Antibody variants against a STAS/SEC14 domain protein

The target is a STAS/SEC14 domain-containing protein from Cytophagales.

Target sequence: MPHTLINSFGKPYLITEWDEANQWLYNRWMGLLSTENVIQGAVEGLNLMQQTGATAILNDNREVTGSWNQANEYLAQEWMPRAVALGLRRFAHVLAPGIFAQMSAEQLHVHVGSQFEMQLFNDLDTARQWLQAARLATSA

Starting antibody variable domains: VH: QVQLVQSGAEVKKPGASVKVSCKAFGYKFTAYFIHWVRQAPGQGLEWVGWIVPKNGNTRYAQKFQGRVTMTRDTSISTAYMELSRLRSDDTAVYYCARGSDELFDGFASWGQGTMVTVSS VL: DIQMTQSPSSVSASVGDRVTIACQASQYIYHFLNWYQQRPGKAPQLLIYKASTLESGVPSRFSGSGSGTDFTLTINSLQPEDFATYYCQQLFTMVPTFGGGTKLEIK

The predicted pose of the binder on its target:
């Protein structure tokens, strides 16, 4: 069942769900994201990781506008250590079209370092293929 | 129904080590974090660290880094905390506590506590 | 590291009284604040999580409020079993921290 987070204006900013067939969490973010929006979404993602045992995230930012770089400190300091502790191994990020959202994702990628595998993609299908291929290689 | 049962009281000399156990009952042991919290006599609560039983991953409070080791044995639903190079100010009741269904909702269940006394 | 400051450190009250306990965080923690009750010689018990949500089985005379940095626990119509020490706790950061405690004593 998808979980929908709604901002103070009554608009959805995150839809997140467990993809049982592919064994990853699918996050669809949208709009201009405040620091609080990112924190609440990150918390929901951690809860789902605990509940499902997910080790992979497909993070879809194609509908995101503007910068969310202000949230990267929280993501690096608080989200990443918890996600790693819960077993996160792969994070596929599908880029927003705007330069400031793309720069936000690049800064997140720098913070990841070697903690888990993160890759940036221009489209959803390529990101899905990367996660599927990595899963099969690990299983083999 | 959820229950955490800890090992008995310990008396140790300075420089020794202590290993406290925490056996879980009534729930899926691997589904929840286990936290360790201590309380010196007449004092407040101090977080020591957590372990994720599913994979064994840990995080320790900075003041215990290098002296504490948290482990678990999933076959017997038991978590352990070992504290080395004991000092008199390590005298405290040590609790294990289980996390909640949502990570940020506090510690829903606690063990009965294990008194560790460090005296010269 | 976030410091949690509780006040008062102790309070004397009578059965039936209304008691309010304050907890202040040294930085903004949104609603990630929990309250525990600890009776003498017993382990702490979770009362309230997410600042205002009662844990299952907790009597409705307990309530929590606040967000950001300032939080309160209120006990309406104090009962004999409520004489205990109360702790707040933040879980916003990787290092959970507790307040220093508030001892509630019978007058």
């Amino acid at each position: 069942m998808p979980h929908t987070l709604i901002n103070s204006f009554g608009k959805p900013y995150l839809i997140t769900e467990w993809d049982e067939a592919n064994q990853w969490l699918y996050n669809r973010w949208m709009g201009l994201l405040s620091t609080e929006n990112v924190i609440q979404g990150a918390v929901e993602g951690l809860n789902l990781m605990q509940q499902t045992g997910a080790t992979a995230i497909l993070n879809d930012n194609r509908e995101v506008t503007g910068s969310w770089n202000q949230a990267n400190e929280y993501l690096a300091q608080e989200w990443m250590p918890r996600a790693v502790a819960l077993g996160l191994r792969r994070f596929a990020h599908v880029l927003a079209p705007g330069i400031f959202a793309q720069m936000s994702a690049e800064q997140l990628h720098v913070h990841v370092g070697s903690q888990f595998e993160m890759q940036l993609f221009n489209d959803l299908d390529t990101a899905r293929q990367w996660l599927q291929a990595a899963r099969l290689a690990t299983s083999a | 129904q959820v229950q955490l049962v800890q090992s008995g009281a310990e008396v140790k000399k300075p420089g020794a080590s202590v290993k406290v156990s925490c056996k879980a009952f009534g729930y899926k042991f691997t589904a929840y974090f286990i936290h360790w919290v201590r309380q010196a006599p007449g004092q407040g609560l101090e977080w020591v660290g957590w372990i994720v039983p599913k994979n064994g991953n840990t995080r320790y409070a900075q003041k215990f880094q290098g002296r504490v080791t948290m482990t678990r044995d999933t076959s017997i639903s038991t978590a352990y905390m070992e504290l080395s190079r004991l000092r008199s100010d390590d005298t405290a009741v040590y609790y294990c506590a289980r996390g909640s269904d949502e990570l940020f909702d506090g510690f829903a269940s606690w063990g009965q506590g294990t008194m560790v006394t460090v005296s010269s | 590291d976030i410091q949690m400051t509780q006040s008062p450190s102790s309070v004397s009250a009578s059965v039936g009284d209304r008691v309010t306990i304050a907890c202040q965080a040294s930085q903004y923690i949104y609603h990630f604040l929990n309250w525990y009750q600890q009776r003498p010689g017993k382990a702490p018990q979770l009362l309230i999580y997410k600042a205002s949500t009662l844990e299952s089985g907790v009597p409705s005379r307990f309530s929590g409020s606040g967000s950001g940095t300032d939080f309160t626990l209120t006990i309406n119509s104090l009962q004999p079993e409520d004489f205990a020490t109360y702790y707040c706790q933040q879980l916003f950061t990787m290092v959970p921290t507790f307040g220093g405690g508030t001892k509630l004593e019978i007058k």

The site is mostly helical, with nonpolar residues such as Ile39, Val43 and Ala85 among polar and charged ones such as Gln50, Glu78 and Arg82. Antibody residues are marked HC (heavy chain) or LC (light chain), unmarked residues are the target's, and numbering is sequential along each chain. Every structure and every shift in binding here comes from computation, not measurement.

What happens with glutamine in place of LC Thr93? This CDR-L3 threonine rests against Glu78 and has a backbone hydrogen bond with Arg82.

Result: Predicted binding is about the same, and threonine stays. Glutamine keeps both contacts. Nearby, LC Phe92 gains a backbone hydrogen bond with Tyr74, while LC Met94 loses its packing against Glu78.

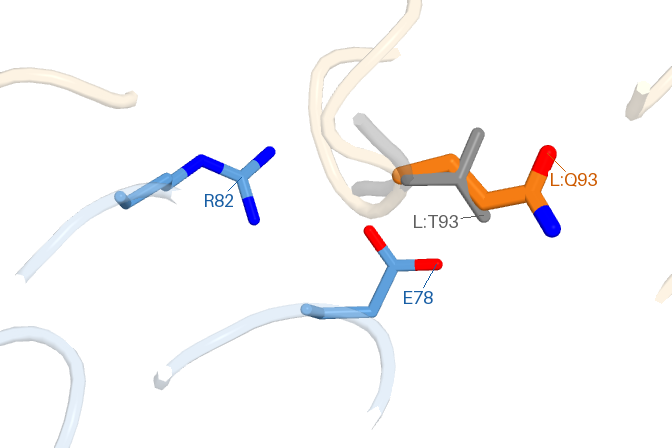
Glutamine (orange) in place of LC Thr93 (gray), with the target's Glu78 and Arg82 (blue). Here and below, any dashes link polar atoms that lie close in one sampled model; the text follows the consensus of the predictions, so the two can differ.

In CDR-L1, LC Tyr30 lies against Glu36 and Ile39. How does arginine fare in its place?

Result: The candidate underperforms the start in silico. Arginine touches both residues and adds a salt bridge with Glu36, but that charge pair may be worth less than the ring's broad packing surface.

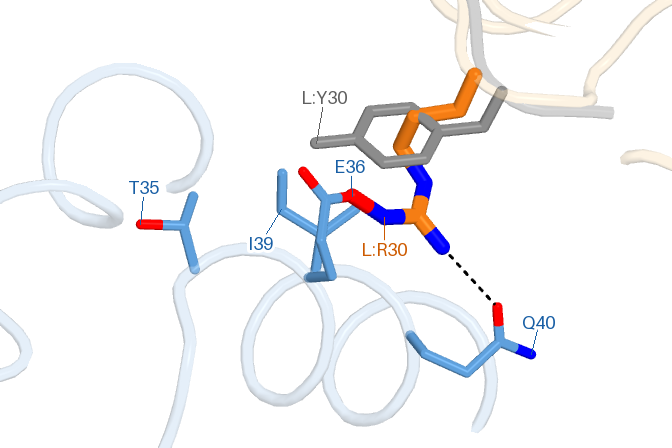
Arginine in place of LC Tyr30, with Thr35, Glu36, Ile39 and Gln40.

What about arginine in place of HC Asp101, a CDR-H3 residue that shares a backbone hydrogen bond with Gln50?

Result: By the model, binding is about as likely as before, so aspartate remains. Arginine keeps that bond and adds packing and hydrogen bonding with Gln51, which perhaps only replace interactions with water.

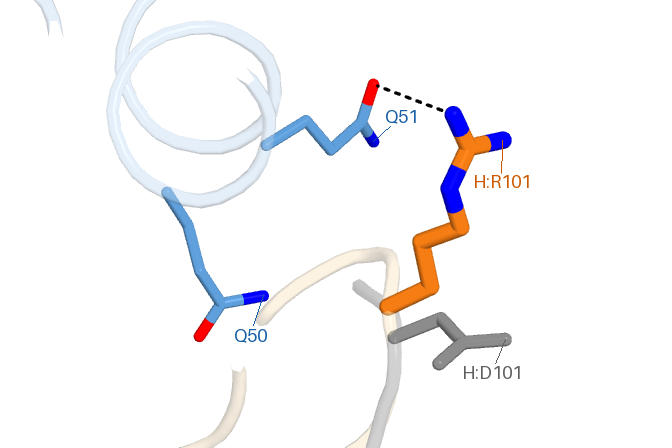
Arginine in place of HC Asp101, with Gln50 and Gln51.

How does the design respond to asparagine in place of LC Thr93, which contacts Glu78 and Arg82?

Result: The change is predicted to destabilize the complex. Asparagine keeps the local contacts, so the cost may be indirect: HC Ser100 loses its backbone hydrogen bond with Gln50, and LC Met94 its packing against Glu78.

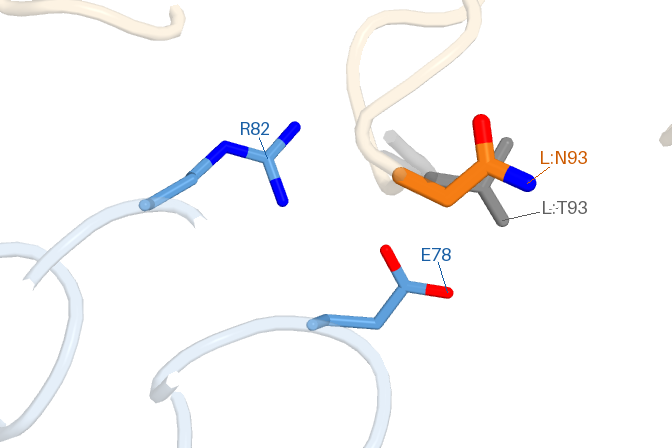
Asparagine in place of LC Thr93, with Glu78 and Arg82.

HC Glu102, in CDR-H3, leans on Asn47. What does asparagine do in its place?

Result: It draws level with the start in silico and is not kept. Asparagine adds a hydrogen bond to its packing against Asn47, LC Phe92 gains a backbone bond with Tyr74, and LC Met94 stops packing against Glu78. The negative charge appears dispensable.

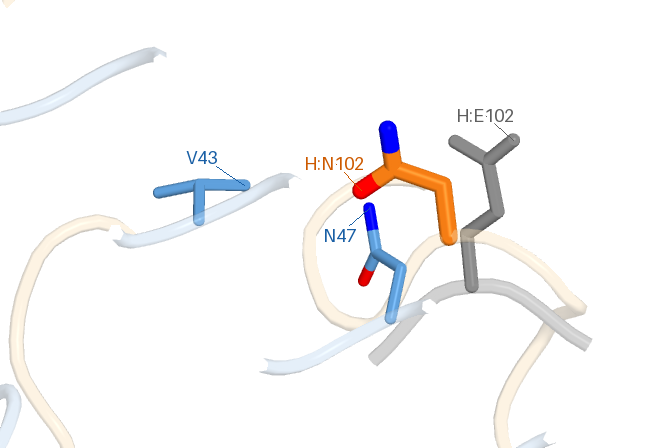
Asparagine in place of HC Glu102, with Val43 and Asn47.

What follows from threonine in place of LC Met94? This CDR-L3 methionine lies across Glu78, Pro81 and Arg82, with a backbone hydrogen bond to Glu78.

Result: The candidate outperforms the start in silico and becomes the best design so far. Threonine preserves those contacts and adds a side-chain hydrogen bond to Glu78. A compact hydroxyl-bearing residue probably suits this charged patch better than flexible methionine.

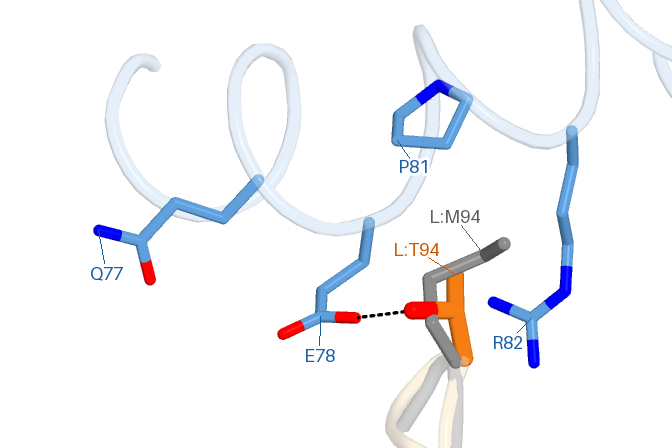
Threonine in place of LC Met94, with Gln77, Glu78, Pro81 and Arg82.

And valine in place of HC Glu102, the residue against Asn47?

Result: By the model, this candidate is less likely to bind than the best design so far. Valine still touches Asn47. Since asparagine is tolerated, the trouble may be valine's nonpolar, branched shape more than the lost charge.

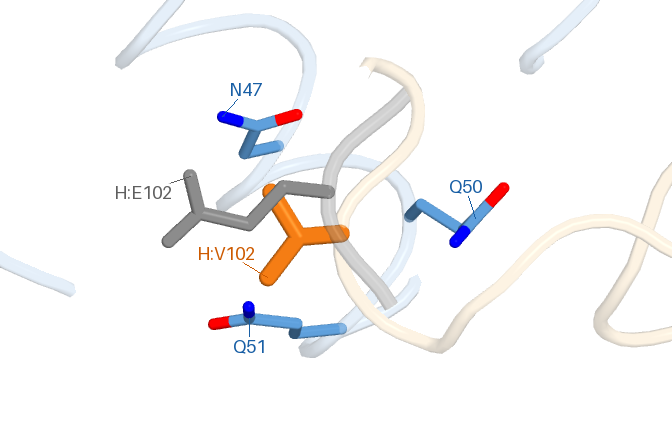
Valine in place of HC Glu102, with Asn47, Gln50 and Gln51.

HC Ser100 links CDR-H3 to Gln50 through a backbone hydrogen bond. What if tryptophan takes its place?

Result: The change is predicted to destabilize the complex severely. The bond survives, so the contacts offer no explanation; possibly the bulky ring fits poorly within the antibody itself.

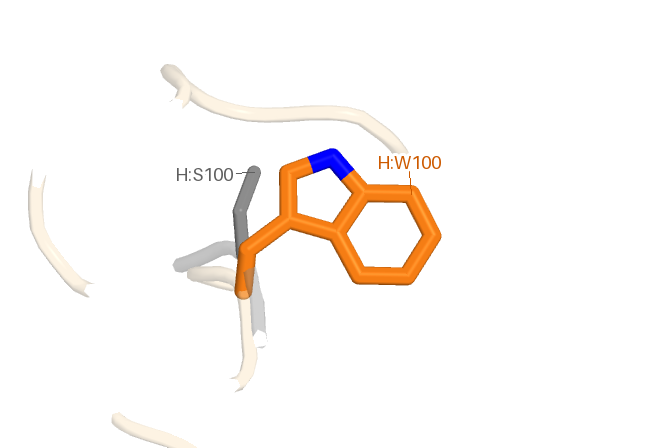
Tryptophan in place of HC Ser100, with no target residue near enough to draw.

What comes of methionine in place of HC Ala31, a CDR-H1 residue that just grazes Gln50?

Result: Predicted stability is essentially unchanged, and alanine stays. Methionine reaches Gln51, but this peripheral contact seems to count for little.

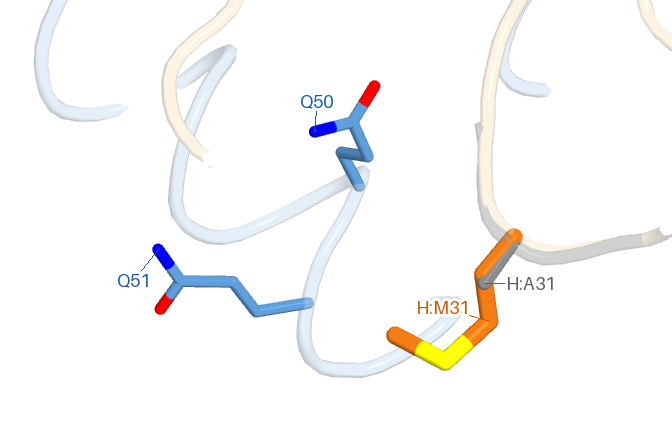
Methionine in place of HC Ala31, with Gln50 and Gln51.

HC Phe104, in CDR-H3, sits among Val43, Leu46 and Arg82. How does tyrosine do in its place?

Result: Tyrosine is predicted to stabilize the complex and is carried forward. It still meets Val43 and Arg82, though no longer Leu46, and forms hydrogen bonds with Tyr74 and Arg82. These plausibly outweigh the loss of the side-chain bond between LC Thr94 and Glu78.

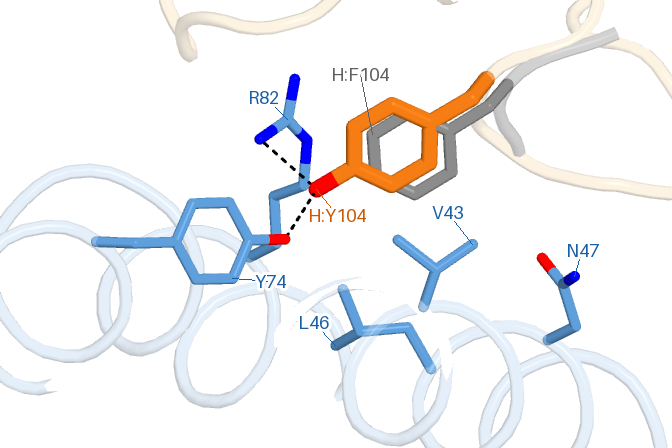
Tyrosine in place of HC Phe104, with Val43, Leu46, Asn47, Tyr74 and Arg82.

On this background, what does glutamine do in place of LC Thr93, which still contacts Glu78 and Arg82?

Result: The candidate roughly matches the best design so far in silico and is set aside. Glutamine holds the same contacts. LC Thr94 exchanges packing against Glu78 and Arg82 for hydrogen bonds to Glu78 and the Gln77 backbone, apparently an even trade.

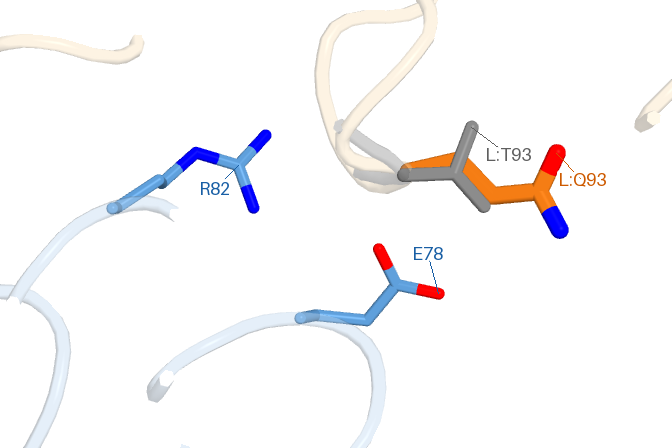
Glutamine in place of LC Thr93, with Glu78 and Arg82.

What about lysine in place of HC Tyr104, which presses against Val43 and Arg82 and hydrogen-bonds to Tyr74 and Arg82?

Result: By the model, the candidate is far less likely to bind. Lysine finds no lasting contact, and the interface shifts: hydrogen bonds form from HC Phe33 to Gln50, HC Lys54 to Gly53 and LC His31 to Glu36, while HC Asn57 loses Val84, HC Arg59 loses Pro81 and HC Ser100 loses Gln50. Likely causes are the missing ring and a positive charge near Arg82.

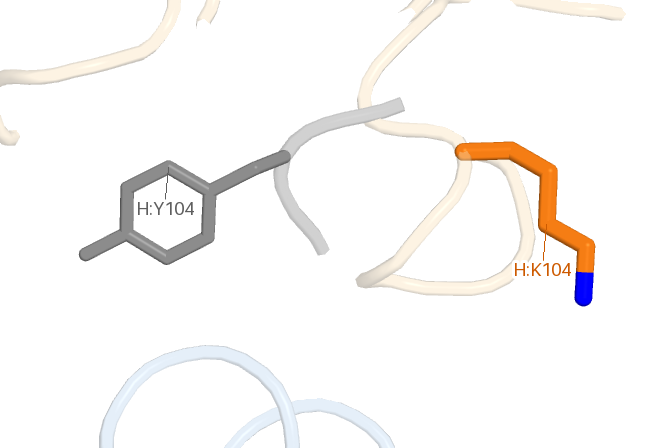
Lysine in place of HC Tyr104, with the previous binder laid onto the new pose and no target residue near enough to draw.

HC Tyr32, in CDR-H1, only brushes Gln50. What happens with glutamine in its place?

Result: This candidate outperforms the best design so far in silico and replaces it. Glutamine also scarcely reaches Gln50, and HC Ser100 loses its backbone bond to that residue, so the contacts do not explain the gain.

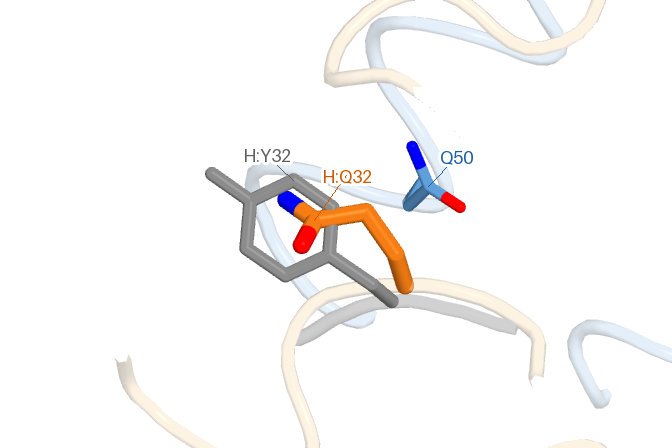
Glutamine in place of HC Tyr32, with Gln50.

Next door, how does valine fare in place of HC Ala31, at the fringe of Gln50?

Result: Predicted binding holds about steady, and alanine remains. Valine's contact is just as faint, suggesting again that this position contributes little.

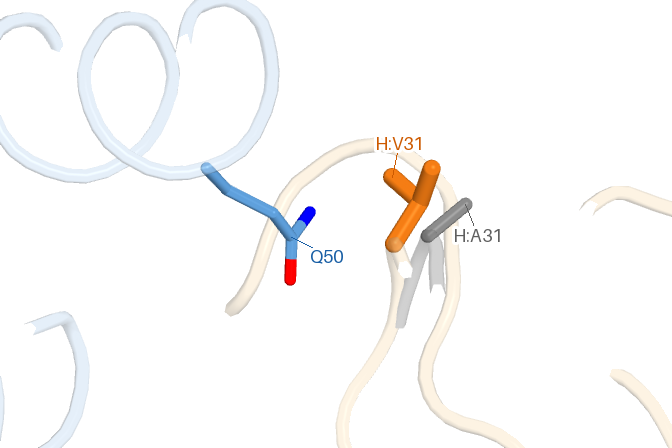
Valine in place of HC Ala31, with Gln50.

In CDR-H2, HC Asn55 hydrogen-bonds to the backbone of Ala85. What does valine bring in its place?

Result: It underperforms in silico and is dropped. Valine rests against Ala85, but its side chain cannot hydrogen-bond, which probably explains the cost despite a new bond between HC Glu102 and Asn47.

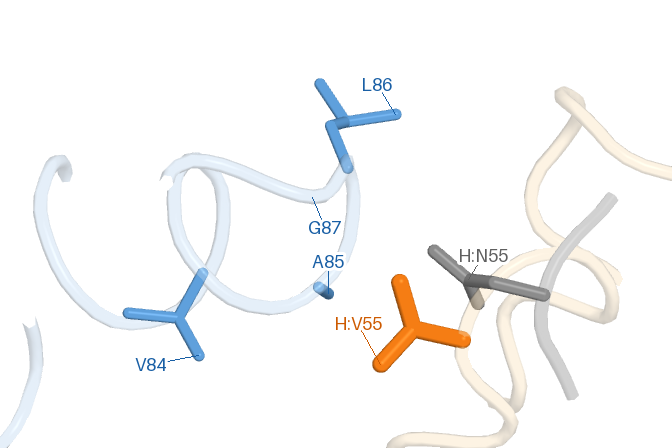
Valine in place of HC Asn55, with Val84, Ala85, Leu86 and Gly87.

What is the effect of tyrosine in place of LC Thr93, with its Glu78 packing and its backbone bond to Arg82?

Result: The model finds binding about equally likely, so threonine stays. Tyrosine keeps both contacts, and LC Thr94 again trades packing for hydrogen bonds to Gln77 and Glu78. The larger ring seems to add nothing.

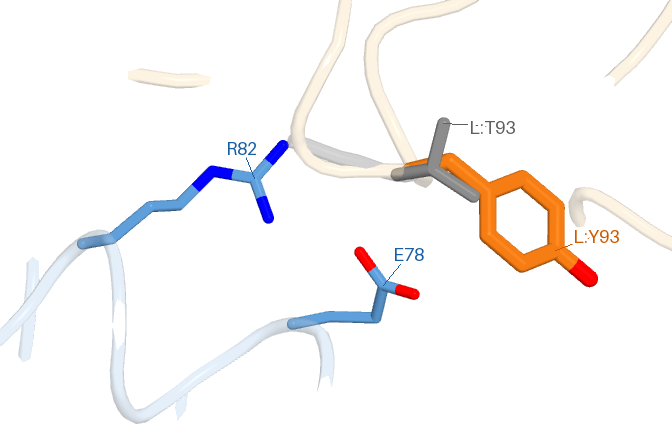
Tyrosine in place of LC Thr93, with Glu78 and Arg82.

The best design overall has threonine in place of LC Met94, tyrosine in place of HC Phe104 and glutamine in place of HC Tyr32. It far outperforms the start in silico, and its interface is predicted with confidence.

Final sequences: VH: QVQLVQSGAEVKKPGASVKVSCKAFGYKFTAQFIHWVRQAPGQGLEWVGWIVPKNGNTRYAQKFQGRVTMTRDTSISTAYMELSRLRSDDTAVYYCARGSDELYDGFASWGQGTMVTVSS VL: DIQMTQSPSSVSASVGDRVTIACQASQYIYHFLNWYQQRPGKAPQLLIYKASTLESGVPSRFSGSGSGTDFTLTINSLQPEDFATYYCQQLFTTVPTFGGGTKLEIK

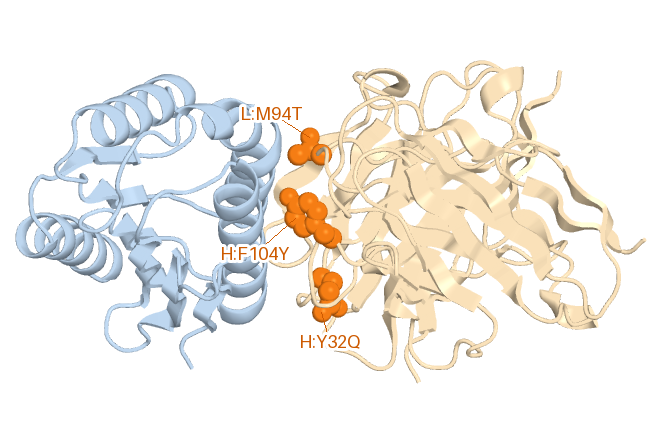
The final complex, with the target pale blue, the antibody pale orange and the changed side chains as orange spheres.

What, then, does this target want? The predictions favor an aromatic ring with a hydroxyl at HC 104, against Val43 and bonded to Tyr74 and Arg82, and a compact polar residue at LC 94 beside Glu78. They also favor tyrosine at LC 30 over Glu36 and Ile39, a hydrogen-bonding side chain at HC 55 for the Ala85 backbone, a polar one at HC 102 and, for unclear reasons, glutamine at HC 32. Other packing, never varied here, comes from HC Phe33, HC Trp50 and HC Val52 around Ala85, HC Leu103 on Leu46, and LC Phe32 and LC Phe92 on Ile39.

The predictions disfavor lysine at HC 104 and tryptophan at HC 100 most strongly, followed by valine at HC 55 or HC 102, arginine at LC 30 and asparagine at LC 93. Extra contacts alone are not enough: reaching Gln51 from HC 31 or HC 101 leaves predicted binding about where it was.